# Fitting an antibody to the strands of a DUF4178 domain

An arginine sits on one of the strands that form this binding site, offering a flat, positively charged tip and a greasy stem. It belongs to our target, a bacterial DUF4178 domain-containing protein. The binder is an antibody Fv with a heavy chain (HC) and a light chain (LC), each numbered sequentially. All structures and binding effects here are computed, and none has been tested by experiment.

Target sequence: MQKLSCPGCGAELTLQSSATVYLVCPYCKNTVIHDRDWKSFGLMADLPLEVTPLQIGSQGLYADEGFELIGRQRIRWENGYWTEWAALFPKGRIGFLSEAQGHWMMSFPVPLAKPIADAKLLWAGKTFSIDKTGTFRVVDAKRARCIGIEGELPFTPKLNEEILYLDSTDDNNRFMGVEIIEATGEHRAFLGKYVDFKDFKFKNLRKLDGW

Starting Fv: VH: EVQLQESGPSLVKPSQTLSLTCSVTGDSRRNYLWSWIRKFPGNKLEYMGYITRKGSINYHPSLKSRISITRDTSKNQHYLQLSSVTTEDTATYYCANNGFLYWGEGTLVTVSA VL: DIVLTQSPATLSVTPGDSVSLSCRASQSVKNYLHWYQQKSHESPRLLIKYVSKLMSGIPSRFSGSGSGTDFTLSINSVETEDFGMYFCQQDNSRPWTFGGGTKLEIK

Co-folded model of the target and the binder:
Amino acid sequence: MQKLSCPGCGAELTLQSSATVYLVCPYCKNTVIHDRDWKSFGLMADLPLEVTPLQIGSQGLYADEGFELIGRQRIRWENGYWTEWAALFPKGRIGFLSEAQGHWMMSFPVPLAKPIADAKLLWAGKTFSIDKTGTFRVVDAKRARCIGIEGELPFTPKLNEEILYLDSTDDNNRFMGVEIIEATGEHRAFLGKYVDFKDFKFKNLRKLDGW
Amino acid sequence: EVQLQESGPSLVKPSQTLSLTCSVTGDSRRNYLWSWIRKFPGNKLEYMGYITRKGSINYHPSLKSRISITRDTSKNQHYLQLSSVTTEDTATYYCANNGFLYWGEGTLVTVSA
Amino acid sequence: DIVLTQSPATLSVTPGDSVSLSCRASQSVKNYLHWYQQKSHESPRLLIKYVSKLMSGIPSRFSGSGSGTDFTLSINSVETEDFGMYFCQQDNSRPWTFGGGTKLEIK
């Protein structure tokens, strides 16, 4: 499905990804979700602009592949926030660019055959293993929640629901992110790498002083 | 290879705030945990606290009311502030990264009138 | 707080001797027990992570063993550069703690 009429305002919306099941109309801010058909689920609050120049439509390179940012989530925790961008790659693949306190990390979903044992007891320094992928050491663990969305996502987020985010690394400079949804106990895993901002060679950035 | 260097005053008066800087060189993408440790006269090591890449903080409970650990990623530096110092805070202070994998050279701080 | 008790406090040996240094935790630290060396006028150096994982660049004469509450650092055929302080450290439970150290000195 490439186009739809916004059920909130009637504007024509063109989807960037065939994987999109959730979007926020850029004109009226209605939340539009695909559940057999496209339905409105109420207004999304305005998100503040990011303090960095990334925006929906920014284009970059990762491992010699071009990508475009098509959506974002603002994730709030006790002492701050970070942003997760949905990144559209060639042939419809979706990656996730994490933007947090001057650090950028690109990751992709990986299968998780079973939940991580005792994940709620993992903090910095603890280790865990994922079958056939390896052993990872936790470098950060925080409870946080999505407080707002812009653009397109390939999944239906649950606003203001608490998620335990585990950030981890291995001895091969790989990043393993694990998200544990507190309400359901579902675990999601993401494998990736930290990248210097300049190495993305971004285009279509907002104009900001100092960038 | 990652290298760390502490800097700051070597003498601090009681009741003042001790402020130290850790400067980090080398591949910053491998740094995920920035911490401070001190070594008292008599060779006792004490973990003081850490801050993570995304800003999670843990402080030793005995220091919680007096300690602040912060960082500036654009400068590859992290900082220790310890308020209301006494002579019992006289120690060699080390910064360390990544679960004490990389240690600084250490700096002796003496607290005396 | 988890107390790590190291024994002996001082160990006097001749180069070539093999030695074992003990670290005992007041409660289980599982495998989250690490060993550091500190030579005179130097900063600590990580020798062994997670009980037995020898760090890159550390001589193979160093090894670690144990579990739970009782841990051992072994040095097979001590060399002159090995003299100094040795500390164990746990990060199983907060606050993270160090042992009181063992001084390895020349007889």

That arginine is target R137. At the start, it hydrogen-bonds with HC Y32 and lies near the like charge of LC K49. The HC's CDR-H2 loop covers target D140 and K142, while the LC meets target W123 through T127. Each candidate is built on the running best and compared with it.

## CDR-H2 and the LC edge

The first candidate, HC Y50W/G55K, underperforms badly in silico. HC Y50 originally rests against target A124, and HC G55 just grazes target W77, Q101, D140 and K142. The mutant has no reliable modeled pose. A bulkier ring or a new positive charge near target K142 could be responsible, but the pair cannot be separated.

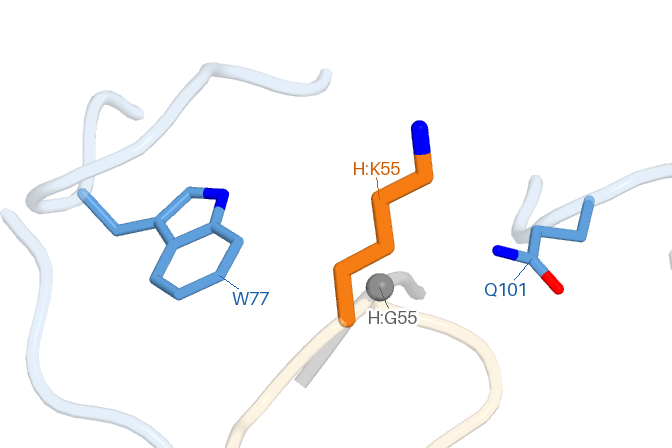
HC G55K near target W77 and Q101, with the old side chain in gray, the new one in orange and target residues in blue. In every panel, a dashed line is a polar contact in that particular model; the text counts only contacts that most of the models share.

With LC Y32F, predicted affinity decreases sharply. This CDR-L1 tyrosine lies against target K126 and hydrogen-bonds to the backbone of T127. Phenylalanine keeps the ring without the hydroxyl, and the complex no longer models convincingly, which suggests that the hydroxyl helps seat the ring.

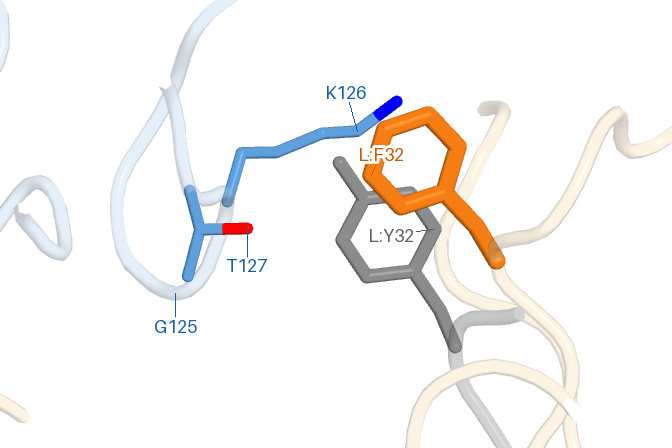
LC Y32F beside target G125, K126 and T127.

HC R53F/S56K is expected to hurt a great deal. HC R53 leans on target H103 and Y194, hydrogen-bonding to the latter, while HC S56 hydrogen-bonds to target D140 and K142. A rigid ring and a long cation are drastic replacements, though with no dependable pose, neither can be singled out.

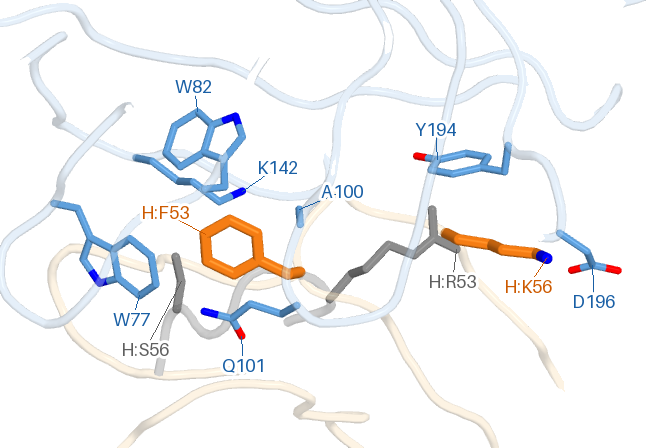
HC R53F/S56K with target residues including W77, K142 and Y194.

HC R53K outperforms the starting design in silico and becomes the running best. Lysine still lies against target H103 and Y194, giving up the hydrogen bond to Y194, and elsewhere LC K49 gains a salt bridge with target D171. A long, flexible cation seems to suit these rings even without that hydrogen bond.

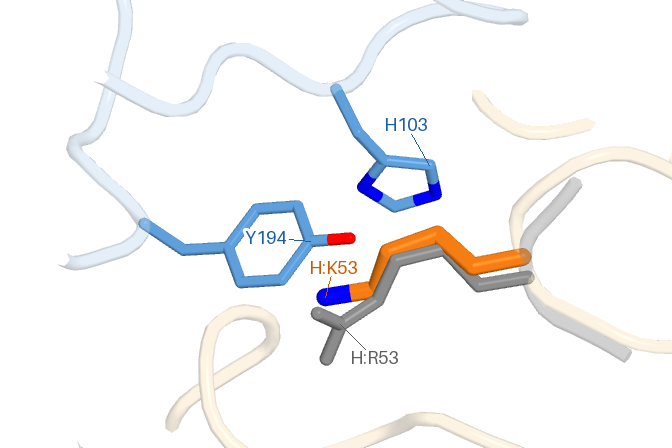
HC R53K beside target H103 and Y194.

Predicted affinity decreases steeply for HC K54Y/S56D, which yields no trustworthy pose. HC K54 nestles among target W82, A100 and K142, makes backbone hydrogen bonds with Q101 and K142, and forms a salt bridge with D167. Tyrosine cannot supply that charge, and aspartate in place of HC S56 would bring an acid near target D140. Either could be costly.

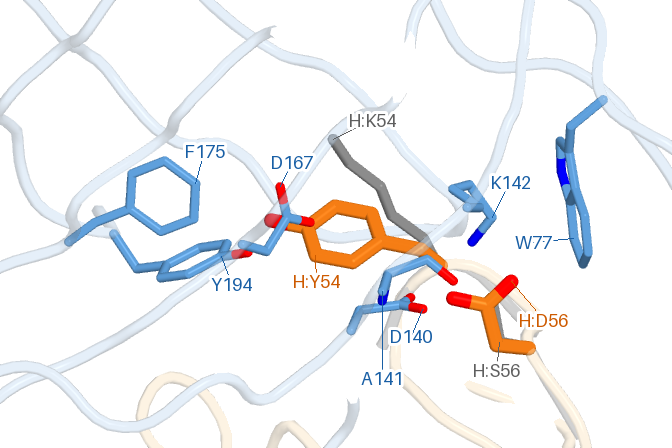
HC K54Y/S56D laid onto the earlier design's pose, near target D140, K142 and D167.

## The heavy-chain loops around target V139

HC Y32N is expected to help, and it joins HC R53K in the running best. By now, this CDR-H1 tyrosine touches target V139, T169 and Y194, whereas asparagine touches only V139. Neighboring HC L33 also comes against V139, and HC K54 loses its backbone hydrogen bond to target Q101. A smaller residue may let the loop settle, but the contacts offer no clear explanation.

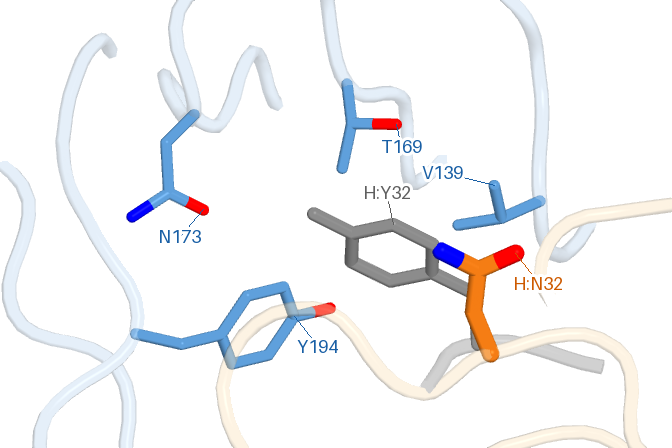
HC Y32N among target V139, T169, N173 and Y194.

Next comes HC K53V/K54N, which underperforms by a wide margin in silico and cannot be placed with confidence. Shortening both lysines plausibly sacrifices the reach of HC 53 toward target H103 and Y194, along with the salt bridge from HC 54 to target D167. How the cost divides is unknown.

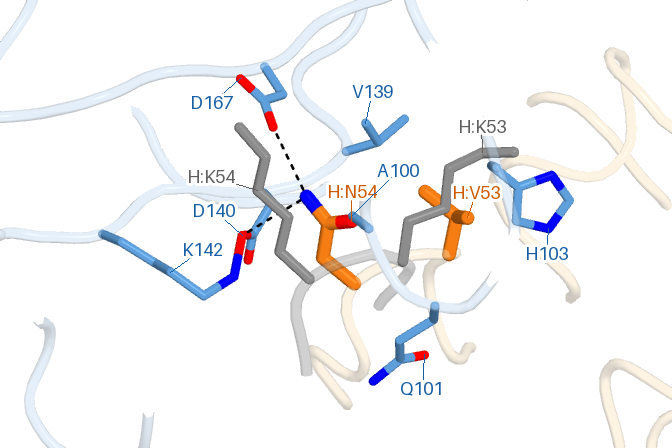
HC K53V/K54N with target residues including H103, K142 and D167.

For HC G55L/G99F, predicted affinity increases, and both mutations are carried forward. In CDR-H3, HC G99 only brushes target R137, but phenylalanine spreads across A124, G125, R137 and V139. HC L55 now meets target Q101, and LC Y50 settles against R137. In exchange, HC N32 and L33 ease off target V139, and HC K54 fits less closely against D167 while keeping its salt bridge. Filling empty space with nonpolar side chains probably explains the gain, though the credit belongs to the pair.

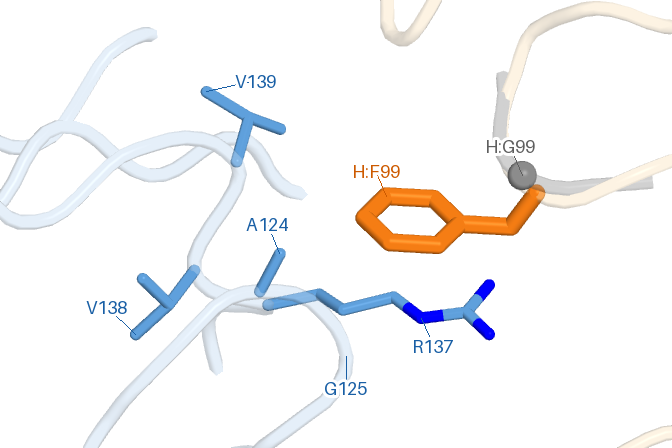
HC G99F with target A124, G125, R137, V138 and V139.

HC Y50L/S56R is expected to hurt. HC L50 fails to maintain the tyrosine's contact with target A124. HC R56 reaches target W77, forms a salt bridge with D140 and hydrogen-bonds to the backbone of A141, but it also sits near the positive K142, where serine had a hydrogen bond. HC S28 and K54 lose their hydrogen bonds to target D196 and K142, respectively. The new salt bridge apparently cannot offset these costs.

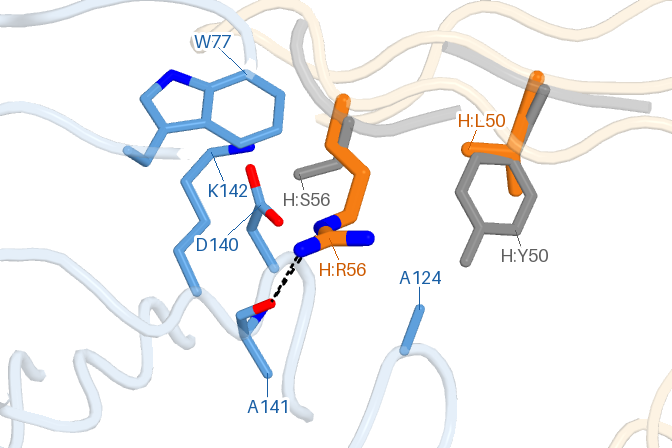
HC Y50L/S56R with target W77, A124, D140, A141 and K142.

## Around target K126 and R137

LC N92D leaves predicted affinity essentially unchanged, so the running best stands. This CDR-L3 position keeps its backbone hydrogen bond to target K126, and its side-chain hydrogen bond becomes a salt bridge. LC K30 also ends up near K126, and that repulsion may cancel any benefit.

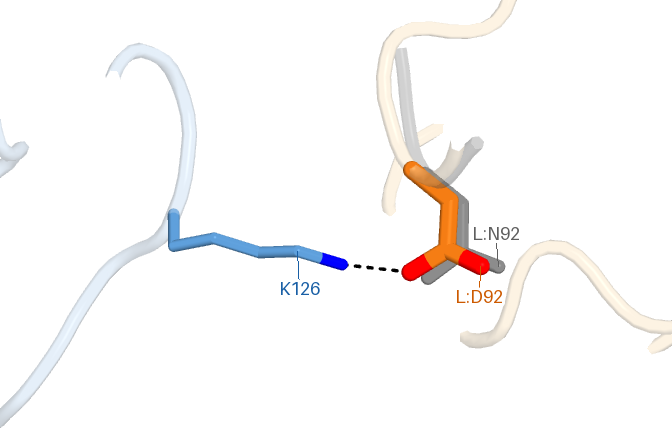
LC N92D beside target K126.

LC D91E performs about as well in silico as the running best and is not adopted. Both acids form a salt bridge with target R137, so the extra length appears tolerable. Elsewhere, HC L33 regains contact with target V139, while HC R29 slips away from target V195 and D196.

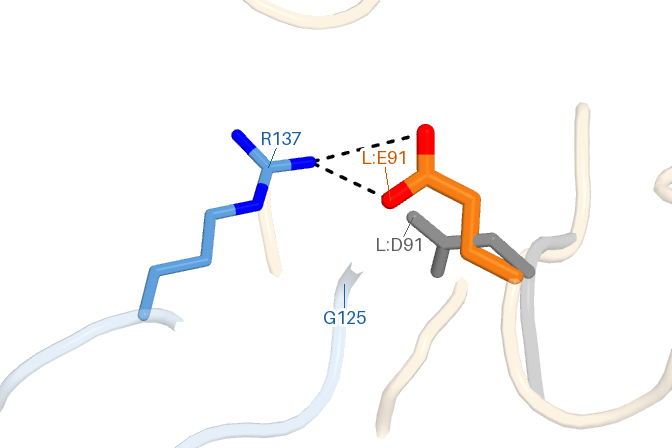
LC D91E near target G125 and R137.

LC Y50L is expected to neither help nor hurt, and it is set aside. The CDR-L2 tyrosine lies against target T127 and R137, hydrogen-bonding to R137 and the backbone of G125. Leucine keeps only the T127 contact, and HC F99 loses touch with target A124. Neighbors may compensate, as LC H34 hydrogen-bonds to target R137 and LC Y32 moves against G125.

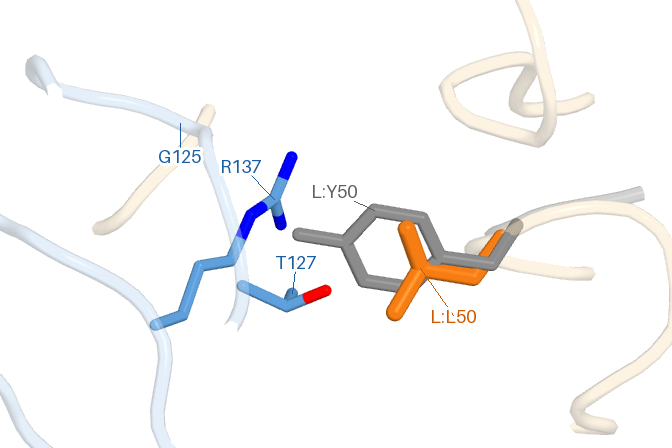
LC Y50L with target G125, T127 and R137.

Combining HC F99Y with LC Y32R brings a large decrease in predicted affinity, and no credible pose emerges. The first adds a hydroxyl to the ring nestled among target A124, G125, R137 and V139. The second replaces the tyrosine that holds target K126 and T127 with a cation that could repel K126. Since LC Y32F is damaging alone, the HC mutation need not be to blame.

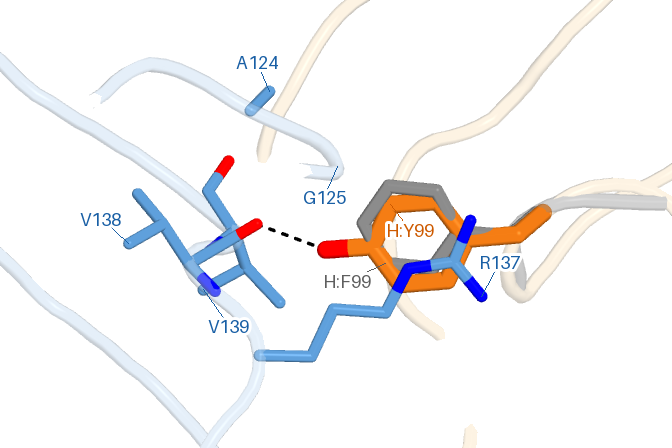
HC F99Y among target A124, G125, R137, V138 and V139.

Predicted affinity holds steady with LC Y50W, which is not kept. Tryptophan still covers target T127 and R137 but lacks the tyrosine's hydrogen bonds, and LC K30 drifts toward the like charge of target K126. Together with the leucine result, this suggests that those hydrogen bonds are dispensable.

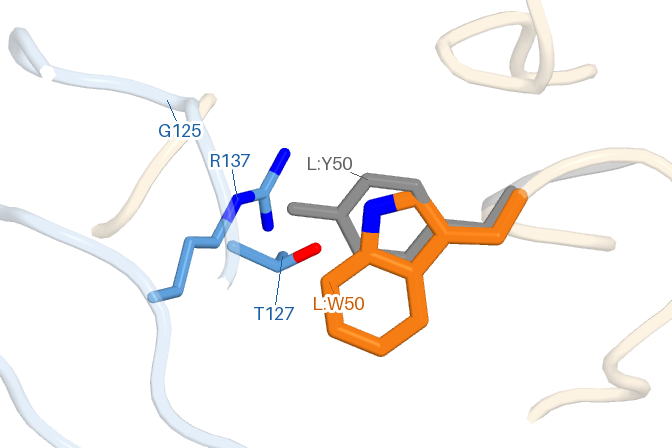
LC Y50W with target G125, T127 and R137.

## Target V139, D140 and their neighbors

HC L33I makes no appreciable difference in silico, and leucine stays. Leucine only skims target A124 and V139, while isoleucine sits more firmly against V139. Such a small rearrangement of nonpolar surface seems to count for little.

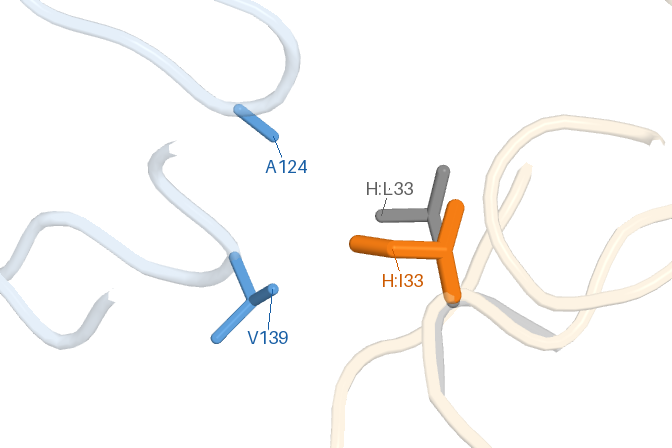
HC L33I beside target A124 and V139.

HC S56D/LC Y32A underperforms the running best in silico. HC D56 trades serine's hydrogen bonds to target D140 and K142 for a like charge beside D140. LC A32 has no lasting contact with the target, giving up K126 and T127. HC K54 and N32 gain some contact, but HC F99 and LC W96 leave target A124, and HC R29 leaves V195. Both mutations plausibly contribute. The contacts do not explain why this pair retains a pose when the subtler LC Y32F does not.

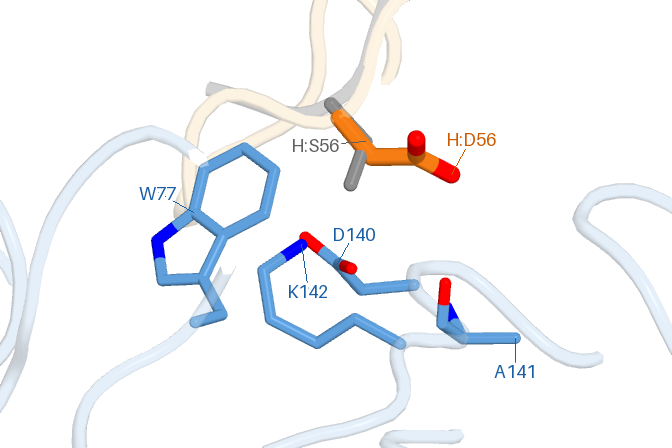
HC S56D with target W77, D140, A141 and K142.

## What this target asks of a binder

The best design overall is HC Y32N/R53K/G55L/G99F with the original LC. It far outperforms the starting Fv in silico, and its interface is modeled with confidence.

Final Fv: VH: EVQLQESGPSLVKPSQTLSLTCSVTGDSRRNNLWSWIRKFPGNKLEYMGYITKKLSINYHPSLKSRISITRDTSKNQHYLQLSSVTTEDTATYYCANNFFLYWGEGTLVTVSA VL: DIVLTQSPATLSVTPGDSVSLSCRASQSVKNYLHWYQQKSHESPRLLIKYVSKLMSGIPSRFSGSGSGTDFTLSINSVETEDFGMYFCQQDNSRPWTFGGGTKLEIK

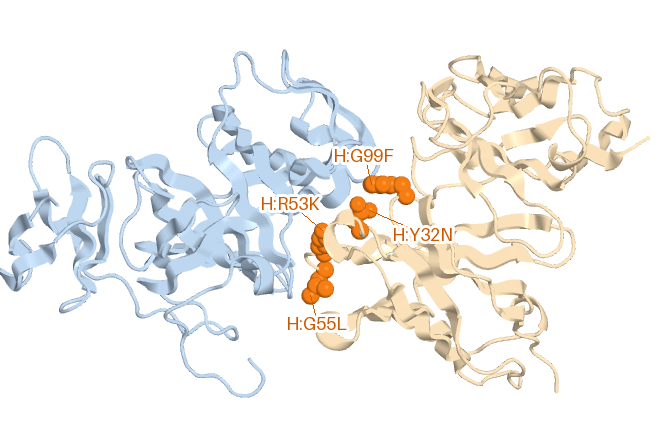
The final complex, with the target in pale blue, the binder in pale orange and side chains that differ from the start as orange spheres.

The predictions favor a CDR-H2 that matches the target's mixed charges. That means lysine at HC 53 against target H103 and Y194, lysine at HC 54 reaching D167, and a small, neutral serine at HC 56 between D140 and K142. They also favor tyrosine at HC 50 against target A124. Apart from HC R53K, this evidence comes from paired mutations.

Around target R137 and V139, the models prefer phenylalanine at HC 99, introduced together with leucine at HC 55 beside target Q101, and asparagine over tyrosine at HC 32. On the LC, they favor tyrosine at position 32 for target K126 and T127. There is more latitude elsewhere: either acid at LC 91 can pair with target R137, LC 92 accepts asparagine or aspartate, LC 50 accepts tyrosine, leucine or tryptophan, and HC 33 accepts leucine or isoleucine.

The changes to avoid, as far as the predictions go, are replacing LC Y32, removing the positive charge at HC 53 or 54, and putting either charge at HC 56, where target D140 can repel an acid and target K142 a base.